# Editing an antibody against a GNAT family N-acetyltransferase

The target was a GNAT family N-acetyltransferase from Pseudomonadota, possibly one domain of it.

Target sequence: MAAAAEQLTFARCDMGEVWHLLKAARTERVKTNPAETLDQLMARGEAFKVVLDGEIVGAYLLEVHGPEVWILLAGGKAPVDLAHYGLAMIESQAQEFDSIGFQTRRPGLIKKAKRAGFEVAAVVMRKRLR

Starting antibody Fv, with heavy (HC) and light (LC) chains each numbered sequentially: VH: EVQLVESGGGLVQPGGSLRLSCAASGFTFRNSAMHWVRQAPGKGLEWVAGISPRKGSTYYADSVKGRFTISADTSKNTAYLQMNSLRAEDTAVYYCARGLGIFDKAIKYWGQGTLVTVSS VL: DIQMTQSPSSLSASVGDRVTITCRASQFVYTSFLAWYQQKPGKAPKLLIYGADFLASGVPSRFSGSGSGTDFTLTISSLQPEDFATYYCQQYNGGPYTFGQGTKVEIK

This is the structural model for those sequences.
């Protein structure tokens, strides 16, 4: 049985605590935003850890984009639906803003986000020249 | 560095009014919720009011609802507490406060406090 | 409103003692939204613990927090001279935020 949301703790943290979890998420972001470095992303937002039973099981990075909050990076794995509970927490954290957004190439996450009320705002097209 | 400086405290008679100010610096004021917390002499902490400067949503403790009004002027990076119909039990040091970050609401930053005395 | 009740209201302890302070909420409080503060006379409160058990920056490791639901605990593992103060718990699950009534820790 998956743990309920009240068993997860979300807290602001130093990037050093969660670097290993966000590293894989940067790999996907580089494919979409090839000029960005992890150092540049780390300087742009607030880092959060997700803790279950004393263990850091997830992390995410939030940035203010005018009236919108962006989820710059998110990563982790646990025996609970981190995306579901994570998005719910982020909505609460961003309740004073007009919207939240993020970029993804993962079809499964797109489907899950749509069920949670997200809509596709843009599509990035890329053509390799060799 | 985050700094919060309260002003406007003083002596006022029961039924009177007073406006407190909290000048903020060192952070993006528009993005952060601001709070007022008070402490009566020799007593504990009591949260009074909160505001989001971006959307202007306001929240009040039952003890002050209808008498106090929290507001903010983002162009001046200043939060205010308008206190009307003051009572003796409103006598306290009033702290302006801000959360740990934009997205974490644990209160970390506190001003030095300004004393309000409601007495005949 | 969620009422927060601390126990004890005051205690006397010696340097080196282990000190335990409890906080009980009248309703469920998510662990993410429980904080502990230290206040010395004439000073503004100082954040010690947030998210029930995470140390704020610059807080010594002798402080720790635990608990969930309605029961939370602050522990000082080896009391130091600078730890004689009043301690408050607070829930910030949503407005109105509420503090416990405080626990005064005095030198024996």
């Amino acid at each position: 049985m998956a743990a309920a949301a009240e068993q997860l703790t979300f807290a602001r943290c130093d990037m050093g605590e969660v670097w290993h979890l966000l590293k894989a998420a940067r790999t996907e972001r580089v494919k979409t935003n090839p000029a960005e470095t992890l150092d540049q992303l780390m300087a742009r937002g607030e880092a959060f850890k997700v803790v279950l039973d004393g263990e850091i099981v997830g992390a995410y990075l939030l940035e203010v984009h005018g009236p919108e909050v962006w989820i710059l990076l998110a990563g982790g794995k646990a025996p609970v639906d981190l995306a579901h509970y994570g998005l719910a927490m982020i909505e609460s954290q961003a309740q004073e803003f007009d919207s939240i957004g993020f970029q993804t190439r993962r079809p499964g996450l797109i489907k899950k986000a749509k069920r949670a009320g997200f809509e596709v705002a843009a599509v990035v097209m890329r053509k390799r020249l060799r | 560095e985050v700094q919060l400086v309260e002003s406007g405290g003083g002596l006022v008679q029961p039924g009177g009014s007073l406006r407190l100010s909290c000048a903020a610096s060192g952070f993006t004021f528009r993005n952060s919720a601001m709070h007022w917390v008070r402490q009566a002499p020799g007593k504990g902490l009591e949260w009074v009011a909160g505001i989001s400067p971006r959307k202007g949503s306001t929240y009040y403790a039952d003890s002050v609802k209808g008498r106090f009004t929290i507001s903010a002027d983002t162009s001046k990076n200043t939060a205010y507490l308008q206190m009307n119909s003051l009572r003796a039990e409103d006598t306290a040091v009033y702290y302006c406060a801000r959360g740990l970050g934009i997205f974490d609401k644990a209160i970390k930053y506190w001003g030095q406090g300004t004393l309000v005395t409601v007495s005949s | 409103d969620i009422q927060m009740t601390q126990s004890p209201s005051s205690l006397s302890a010696s340097v080196g003692d282990r000190v335990t302070i409890t906080c009980r909420a009248s309703q469920f409080v998510y662990t993410s939204f429980l904080a502990w503060y230290q206040q010395k006379p004439g000073k503004a409160p100082k954040l010690l613990i947030y998210g029930a058990d995470f140390l704020a920056s610059g807080v010594p490791s002798r402080f720790s927090g635990s608990g969930s639901g309605t029961d939370f605990t602050l522990t000082i593992s080896s009391l130091q001279p600078e730890d004689f103060a009043t301690y408050y718990c607070q829930q910030y699950n949503g407005g109105p935020y509420t503090f416990g009534q405080g626990t005064k820790v005095e030198i024996k």

Every statement about binding here rests on calculations made with predicted structures, so neither the structures nor the outcomes were measured.

## CDR-H1 and CDR-L1

HC N31M, in CDR-H1, was strongly disfavored by the calculation. The asparagine had rested against V64, on a target strand. Methionine might seem a natural partner for valine, but the variant could not be placed on the target with confidence. The longer side chain may not have fitted, although one contact is little to go on. The starting design remained the current lead.

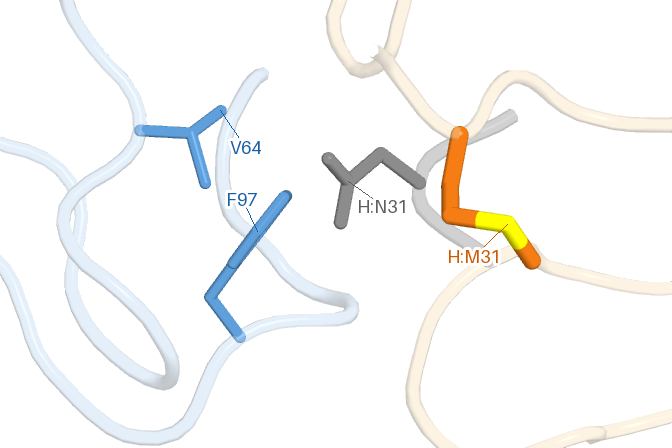
HC N31M, overlaid on the earlier pose near target V64 and F97, with the old side chain gray, the new one orange and target residues blue. Throughout, dashed lines are the polar contacts of just the one model drawn; the discussion ignores those that don't recur across predictions.

LC S32E, in CDR-L1, was predicted to destabilize the complex severely and was dropped. The serine had formed a hydrogen bond with the backbone of target F10, and with glutamate no reliable pose emerged. A serine hydroxyl can work very close to a strand, whereas glutamate brings extra length and a charge that is costly to bury.

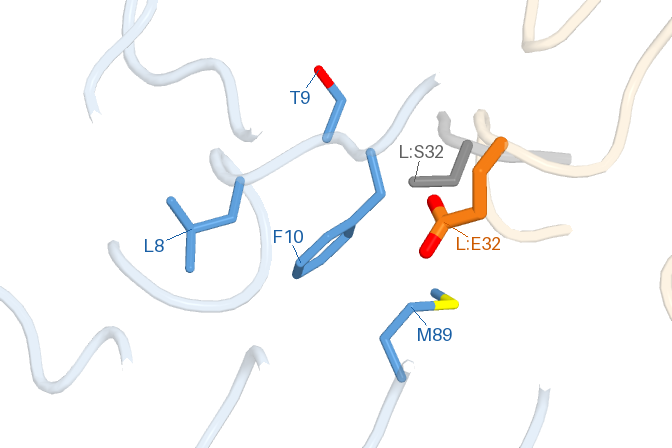
LC S32E beside target L8, T9, F10 and M89.

LC S32Q also gave a far poorer predicted binder than the starting design. Glutamine is about as long as glutamate but neutral, and it too left the pose uncertain. Charge alone was therefore an unlikely explanation, and limited room beside target F10 seemed more plausible. The serine stayed.

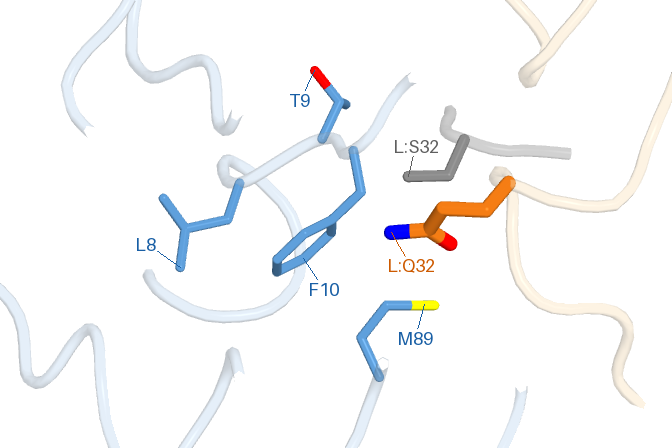
LC S32Q beside target L8, T9, F10 and M89.

## CDR-H3 and CDR-H2

HC L100G, in CDR-H3, was favored by the calculation and became the current lead. Leucine had packed against target R12, whereas glycine made a hydrogen bond to that residue through its own backbone. Removing the side chain probably let the loop approach more closely or bend differently. HC D104 gained packing on target F48 while losing its hydrogen bond to the R12 backbone, and HC K55 lost one to the backbone of target F97.

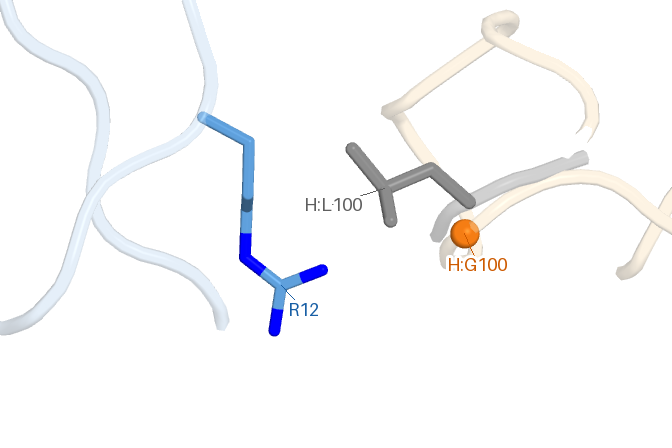
HC L100G next to target R12.

HC G100T was predicted to be highly damaging, so glycine was retained. No trustworthy pose remained in which to look for the backbone hydrogen bond to target R12. Threonine is smaller than the original leucine, so size alone could not account for this. It branches right beside the backbone, which may have prevented the loop from taking a suitable shape.

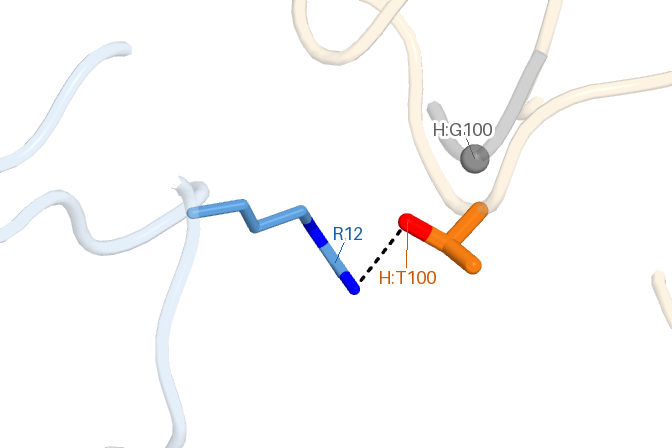
HC G100T next to target R12.

HC S52G, in CDR-H2, was predicted to be tolerated, with no clear gain or loss, and was not adopted. Serine had packed against target E96 and hydrogen-bonded to it, while glycine only grazed it. Neighbors appeared to compensate: HC P53 packed on E96, the HC G56 backbone formed a hydrogen bond to it, and HC R54 reached target P67. Elsewhere, HC D104 lost its contact with target F48.

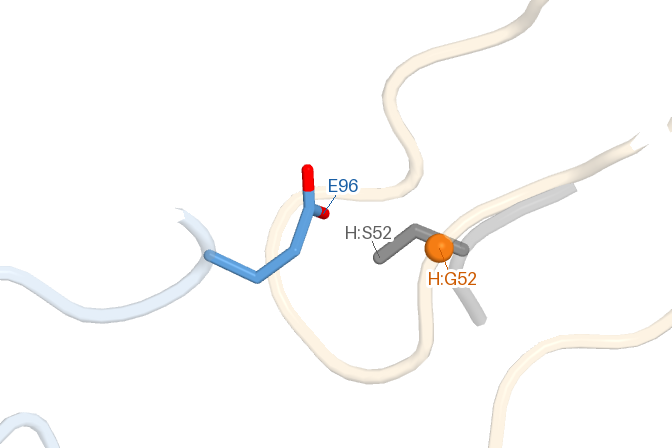
HC S52G next to target E96.

HC G100E yielded a poorer predicted binder than the current lead, which kept its glycine. An acid beside target R12 might suggest a salt bridge, but the model showed only packing. The backbone hydrogen bond disappeared, as did the contact between HC D104 and target F48. With leucine, threonine and glutamate all behind glycine, this position seemed to work best without a side chain.

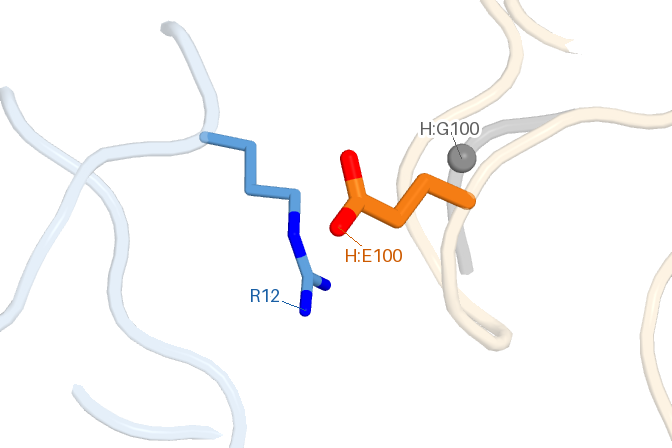
HC G100E next to target R12.

## CDR-L1 and the aromatic contacts

LC Y30N, in CDR-L1, was predicted to be advantageous and joined HC L100G in the current lead. Tyrosine had lain against E6, in a target helix, while the smaller asparagine merely brushed target L8. Across the interface, HC K55 gained a hydrogen bond to the backbone of target E96. The ring was evidently dispensable in the model, though the local contacts did not explain the gain.

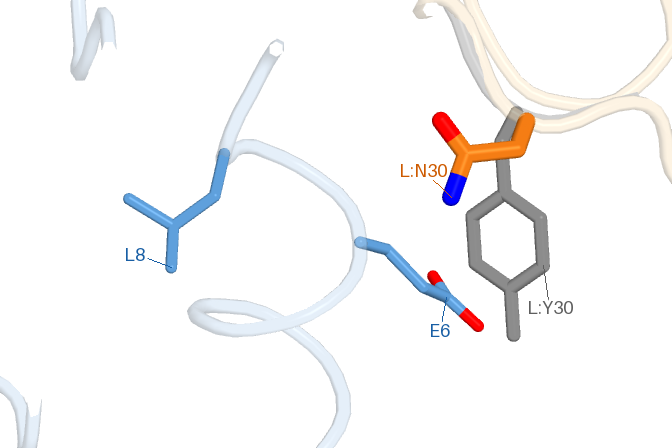
LC Y30N near target E6 and L8.

HC F103N + LC F54T was predicted to destabilize the complex greatly, and neither edit was kept. HC F103, in CDR-H3, had packed among target E46, F48, L62, V64, V69, Q93 and F97, with its backbone hydrogen-bonded to E46 and Q93. LC F54, in CDR-L2, had covered target T9, A11, K49 and V51. With both rings replaced by small polar groups, the model found no convincing arrangement. This design could not show how much each edit contributed.

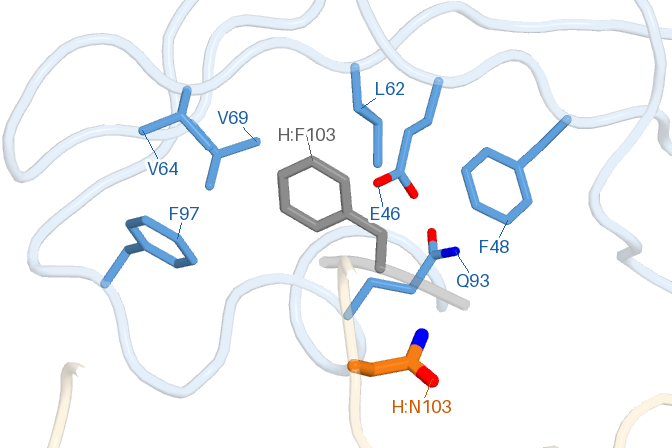
HC F103N, overlaid on the earlier pose among target E46, F48, L62, V64, V69, Q93 and F97.

HC F103N on its own was heavily disfavored by the calculation and was likewise discarded. Losing this one ring was enough to leave the pose unresolved. Asparagine has the same backbone groups for bonding to target E46 and Q93, but it probably could not fill the largely hydrophobic pocket that held the loop in place. The effect of LC F54T alone remained unknown.

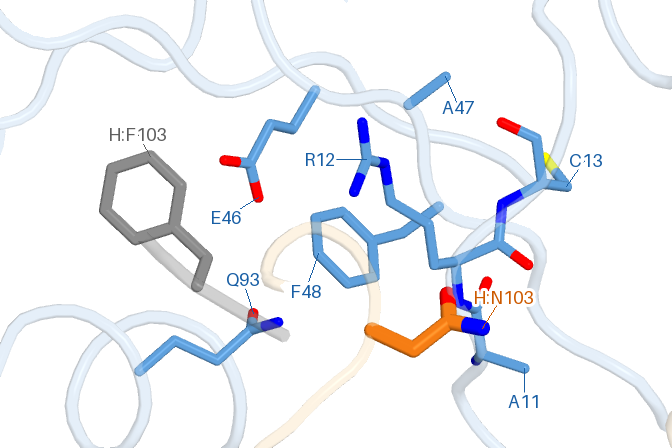
HC F103N, overlaid on the earlier pose near target A11, R12, C13, E46, A47, F48 and Q93.

LC T31E, in CDR-L1, made the antibody a poorer predicted binder, and the current lead was unchanged. Threonine had hydrogen-bonded to target T9. Glutamate also did so and added packing on the same residue, so the contacts did not account for the decline. Placing a negative charge near target E6 may have carried a cost.

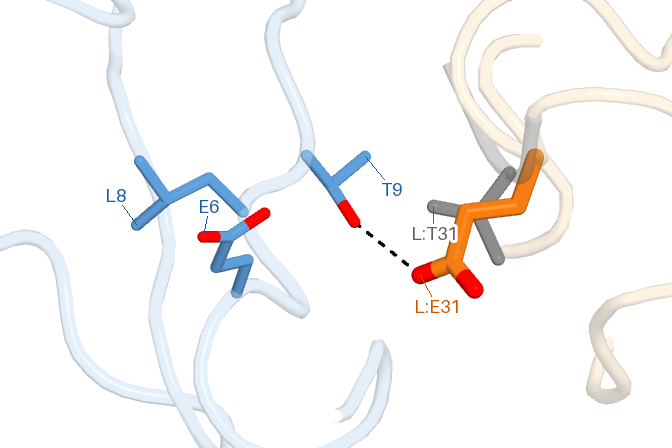
LC T31E near target E6, L8 and T9.

## CDR-H2 and the light-chain loops

HC R54K + LC G51L was predicted to be very damaging and was set aside. HC R54, in CDR-H2, had hydrogen-bonded to the backbone of target G66 and leaned on target F97. LC G51, in CDR-L2, had made only glancing contact with target T9. The variant had no dependable pose. Lysine may have failed to replace arginine's interactions, or leucine may have crowded the target strand, but the pair did not separate these possibilities.

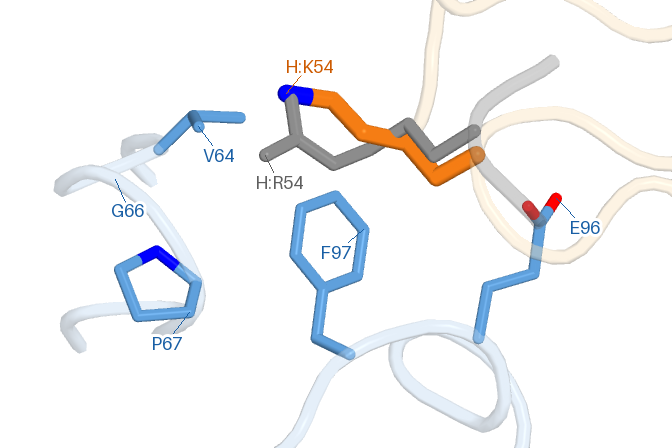
HC R54K, overlaid on the earlier pose near target V64, G66, P67, E96 and F97.

HC S52G, now made in a current lead carrying LC Y30N, was predicted to stabilize the complex and was carried forward. Glycine again gave up the serine's hydrogen bond and packing with target E96. This time HC N31 gained packing on target V64 and F97, and HC P53 on F97, while HC K55 lost its hydrogen bond to the E96 backbone. A more flexible loop may have settled better against these hydrophobic residues. Since the same edit had earlier been neutral, its benefit may depend on the surrounding sequence or partly reflect variation between predictions.

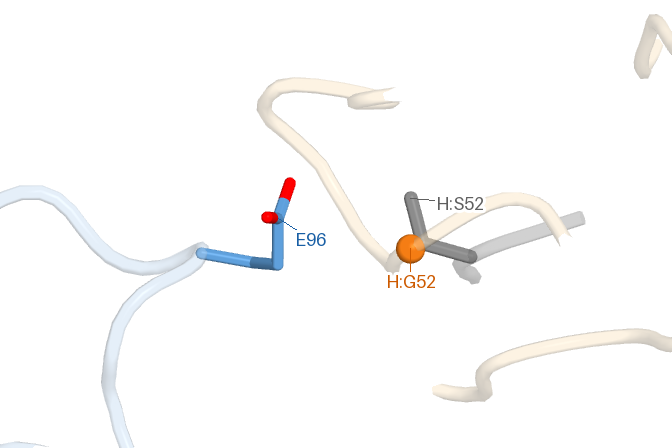
HC S52G next to target E96.

LC S32I produced a much poorer predicted binder, and serine was kept. In the current lead, that serine both packed on target F10 and hydrogen-bonded to its backbone. Isoleucine is bulkier and cannot make that side-chain bond, and the model could not position the variant reliably. Acidic, neutral polar and hydrophobic replacements had all fared badly, suggesting a tight site suited to a small hydroxyl.

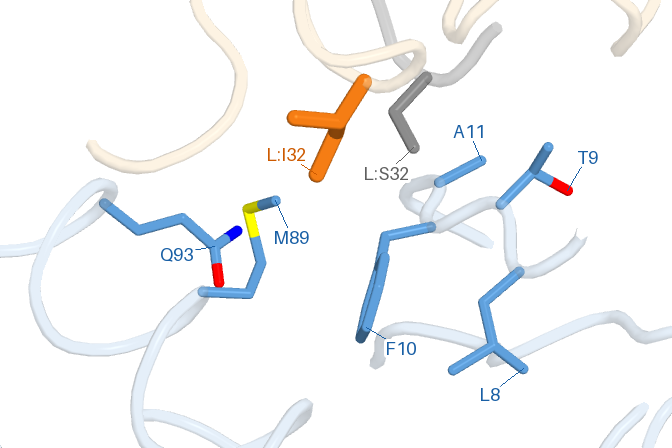
LC S32I among target L8, T9, F10, A11, M89 and Q93.

HC R54K, this time alone, was disfavored by the calculation and was not taken up. Arginine had hydrogen-bonded to the backbone of target G66 and packed on G66, P67 and F97. Lysine lay against target E96 and F97 instead. HC N31 and P53 lost their recently gained packing, and new contacts from HC F103 to target E63 and HC K105 to target S92 apparently did not compensate. Both residues are positive, so arginine's reach and flat guanidinium group probably mattered more than charge.

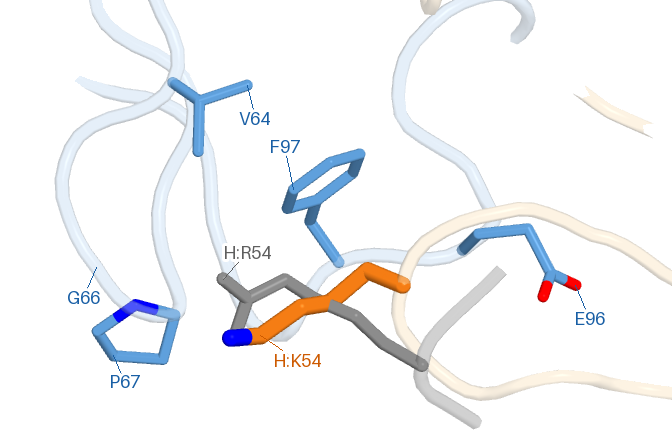
HC R54K near target V64, G66, P67, E96 and F97.

LC T31S + LC D53S gave a better predicted binder, and both edits entered the current lead. At LC position 31, the hydrogen bond to target T9 gave way to simple packing. LC position 53, in CDR-L2, had no consistent target contact before or after. These contacts left the gain unexplained, and neither edit could be credited alone.

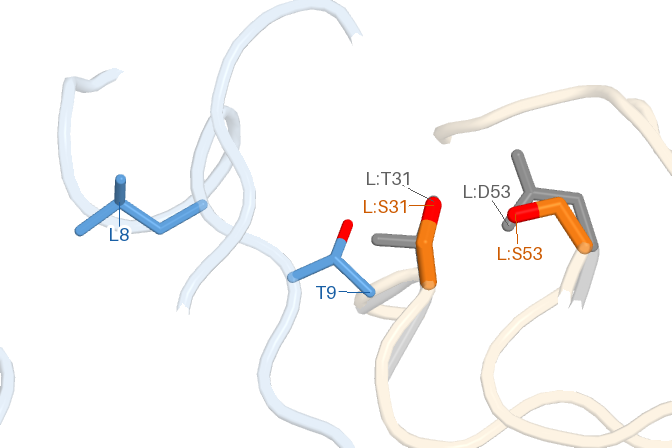
LC T31S + LC D53S, with target L8 and T9.

## What this target wants from a binder

The best design overall carried HC S52G + HC L100G + LC Y30N + LC T31S + LC D53S. It was a far better predicted binder than the starting design, and its interface was modelled with confidence.

Final sequence: VH: EVQLVESGGGLVQPGGSLRLSCAASGFTFRNSAMHWVRQAPGKGLEWVAGIGPRKGSTYYADSVKGRFTISADTSKNTAYLQMNSLRAEDTAVYYCARGGGIFDKAIKYWGQGTLVTVSS VL: DIQMTQSPSSLSASVGDRVTITCRASQFVNSSFLAWYQQKPGKAPKLLIYGASFLASGVPSRFSGSGSGTDFTLTISSLQPEDFATYYCQQYNGGPYTFGQGTKVEIK

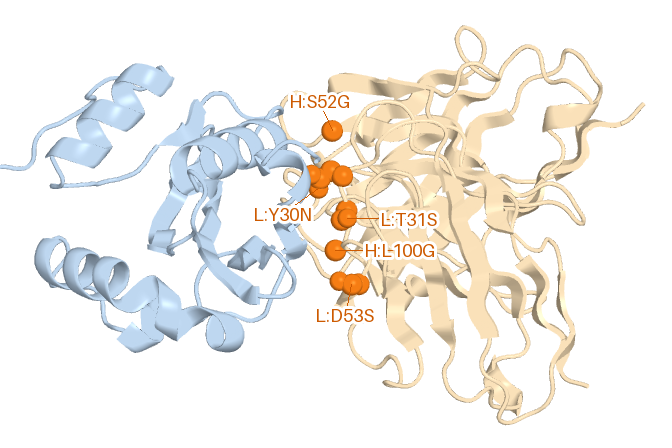
The whole final complex, with the target pale blue, the binder pale orange and the side chains that differ from the start as orange spheres.

The predictions favored a large hydrophobic ring at HC F103, set in the pocket around target F48, L62, V64 and V69. The backbones of HC I102 and F103 hydrogen-bonded to target E46, and that of F103 also to Q93. Glycine was preferred at HC position 100, where the backbone met target R12.

Along the target strand from T9 to R12, the predictions favored a small hydroxyl at LC S32, bonded to the F10 backbone. LC F54 and the framework residue LC Y50 supplied aromatic packing there, although neither was tested alone. Asparagine was preferred to tyrosine at LC position 30, and the small polar residues at LC position 31 did better than glutamate.

Around target P67, E96 and F97, the predictions favored arginine at HC position 54, which packed on P67 and F97 in the final model but no longer bonded to G66. Glycine at HC position 52 was favored less consistently, with HC G56 and S57 ultimately providing the hydrogen bonds to E96.

The changes to avoid, according to the calculations, were larger residues at LC position 32, side chains at HC position 100, methionine at HC position 31, lysine at HC position 54, glutamate at LC position 31, and a small polar residue in place of HC F103.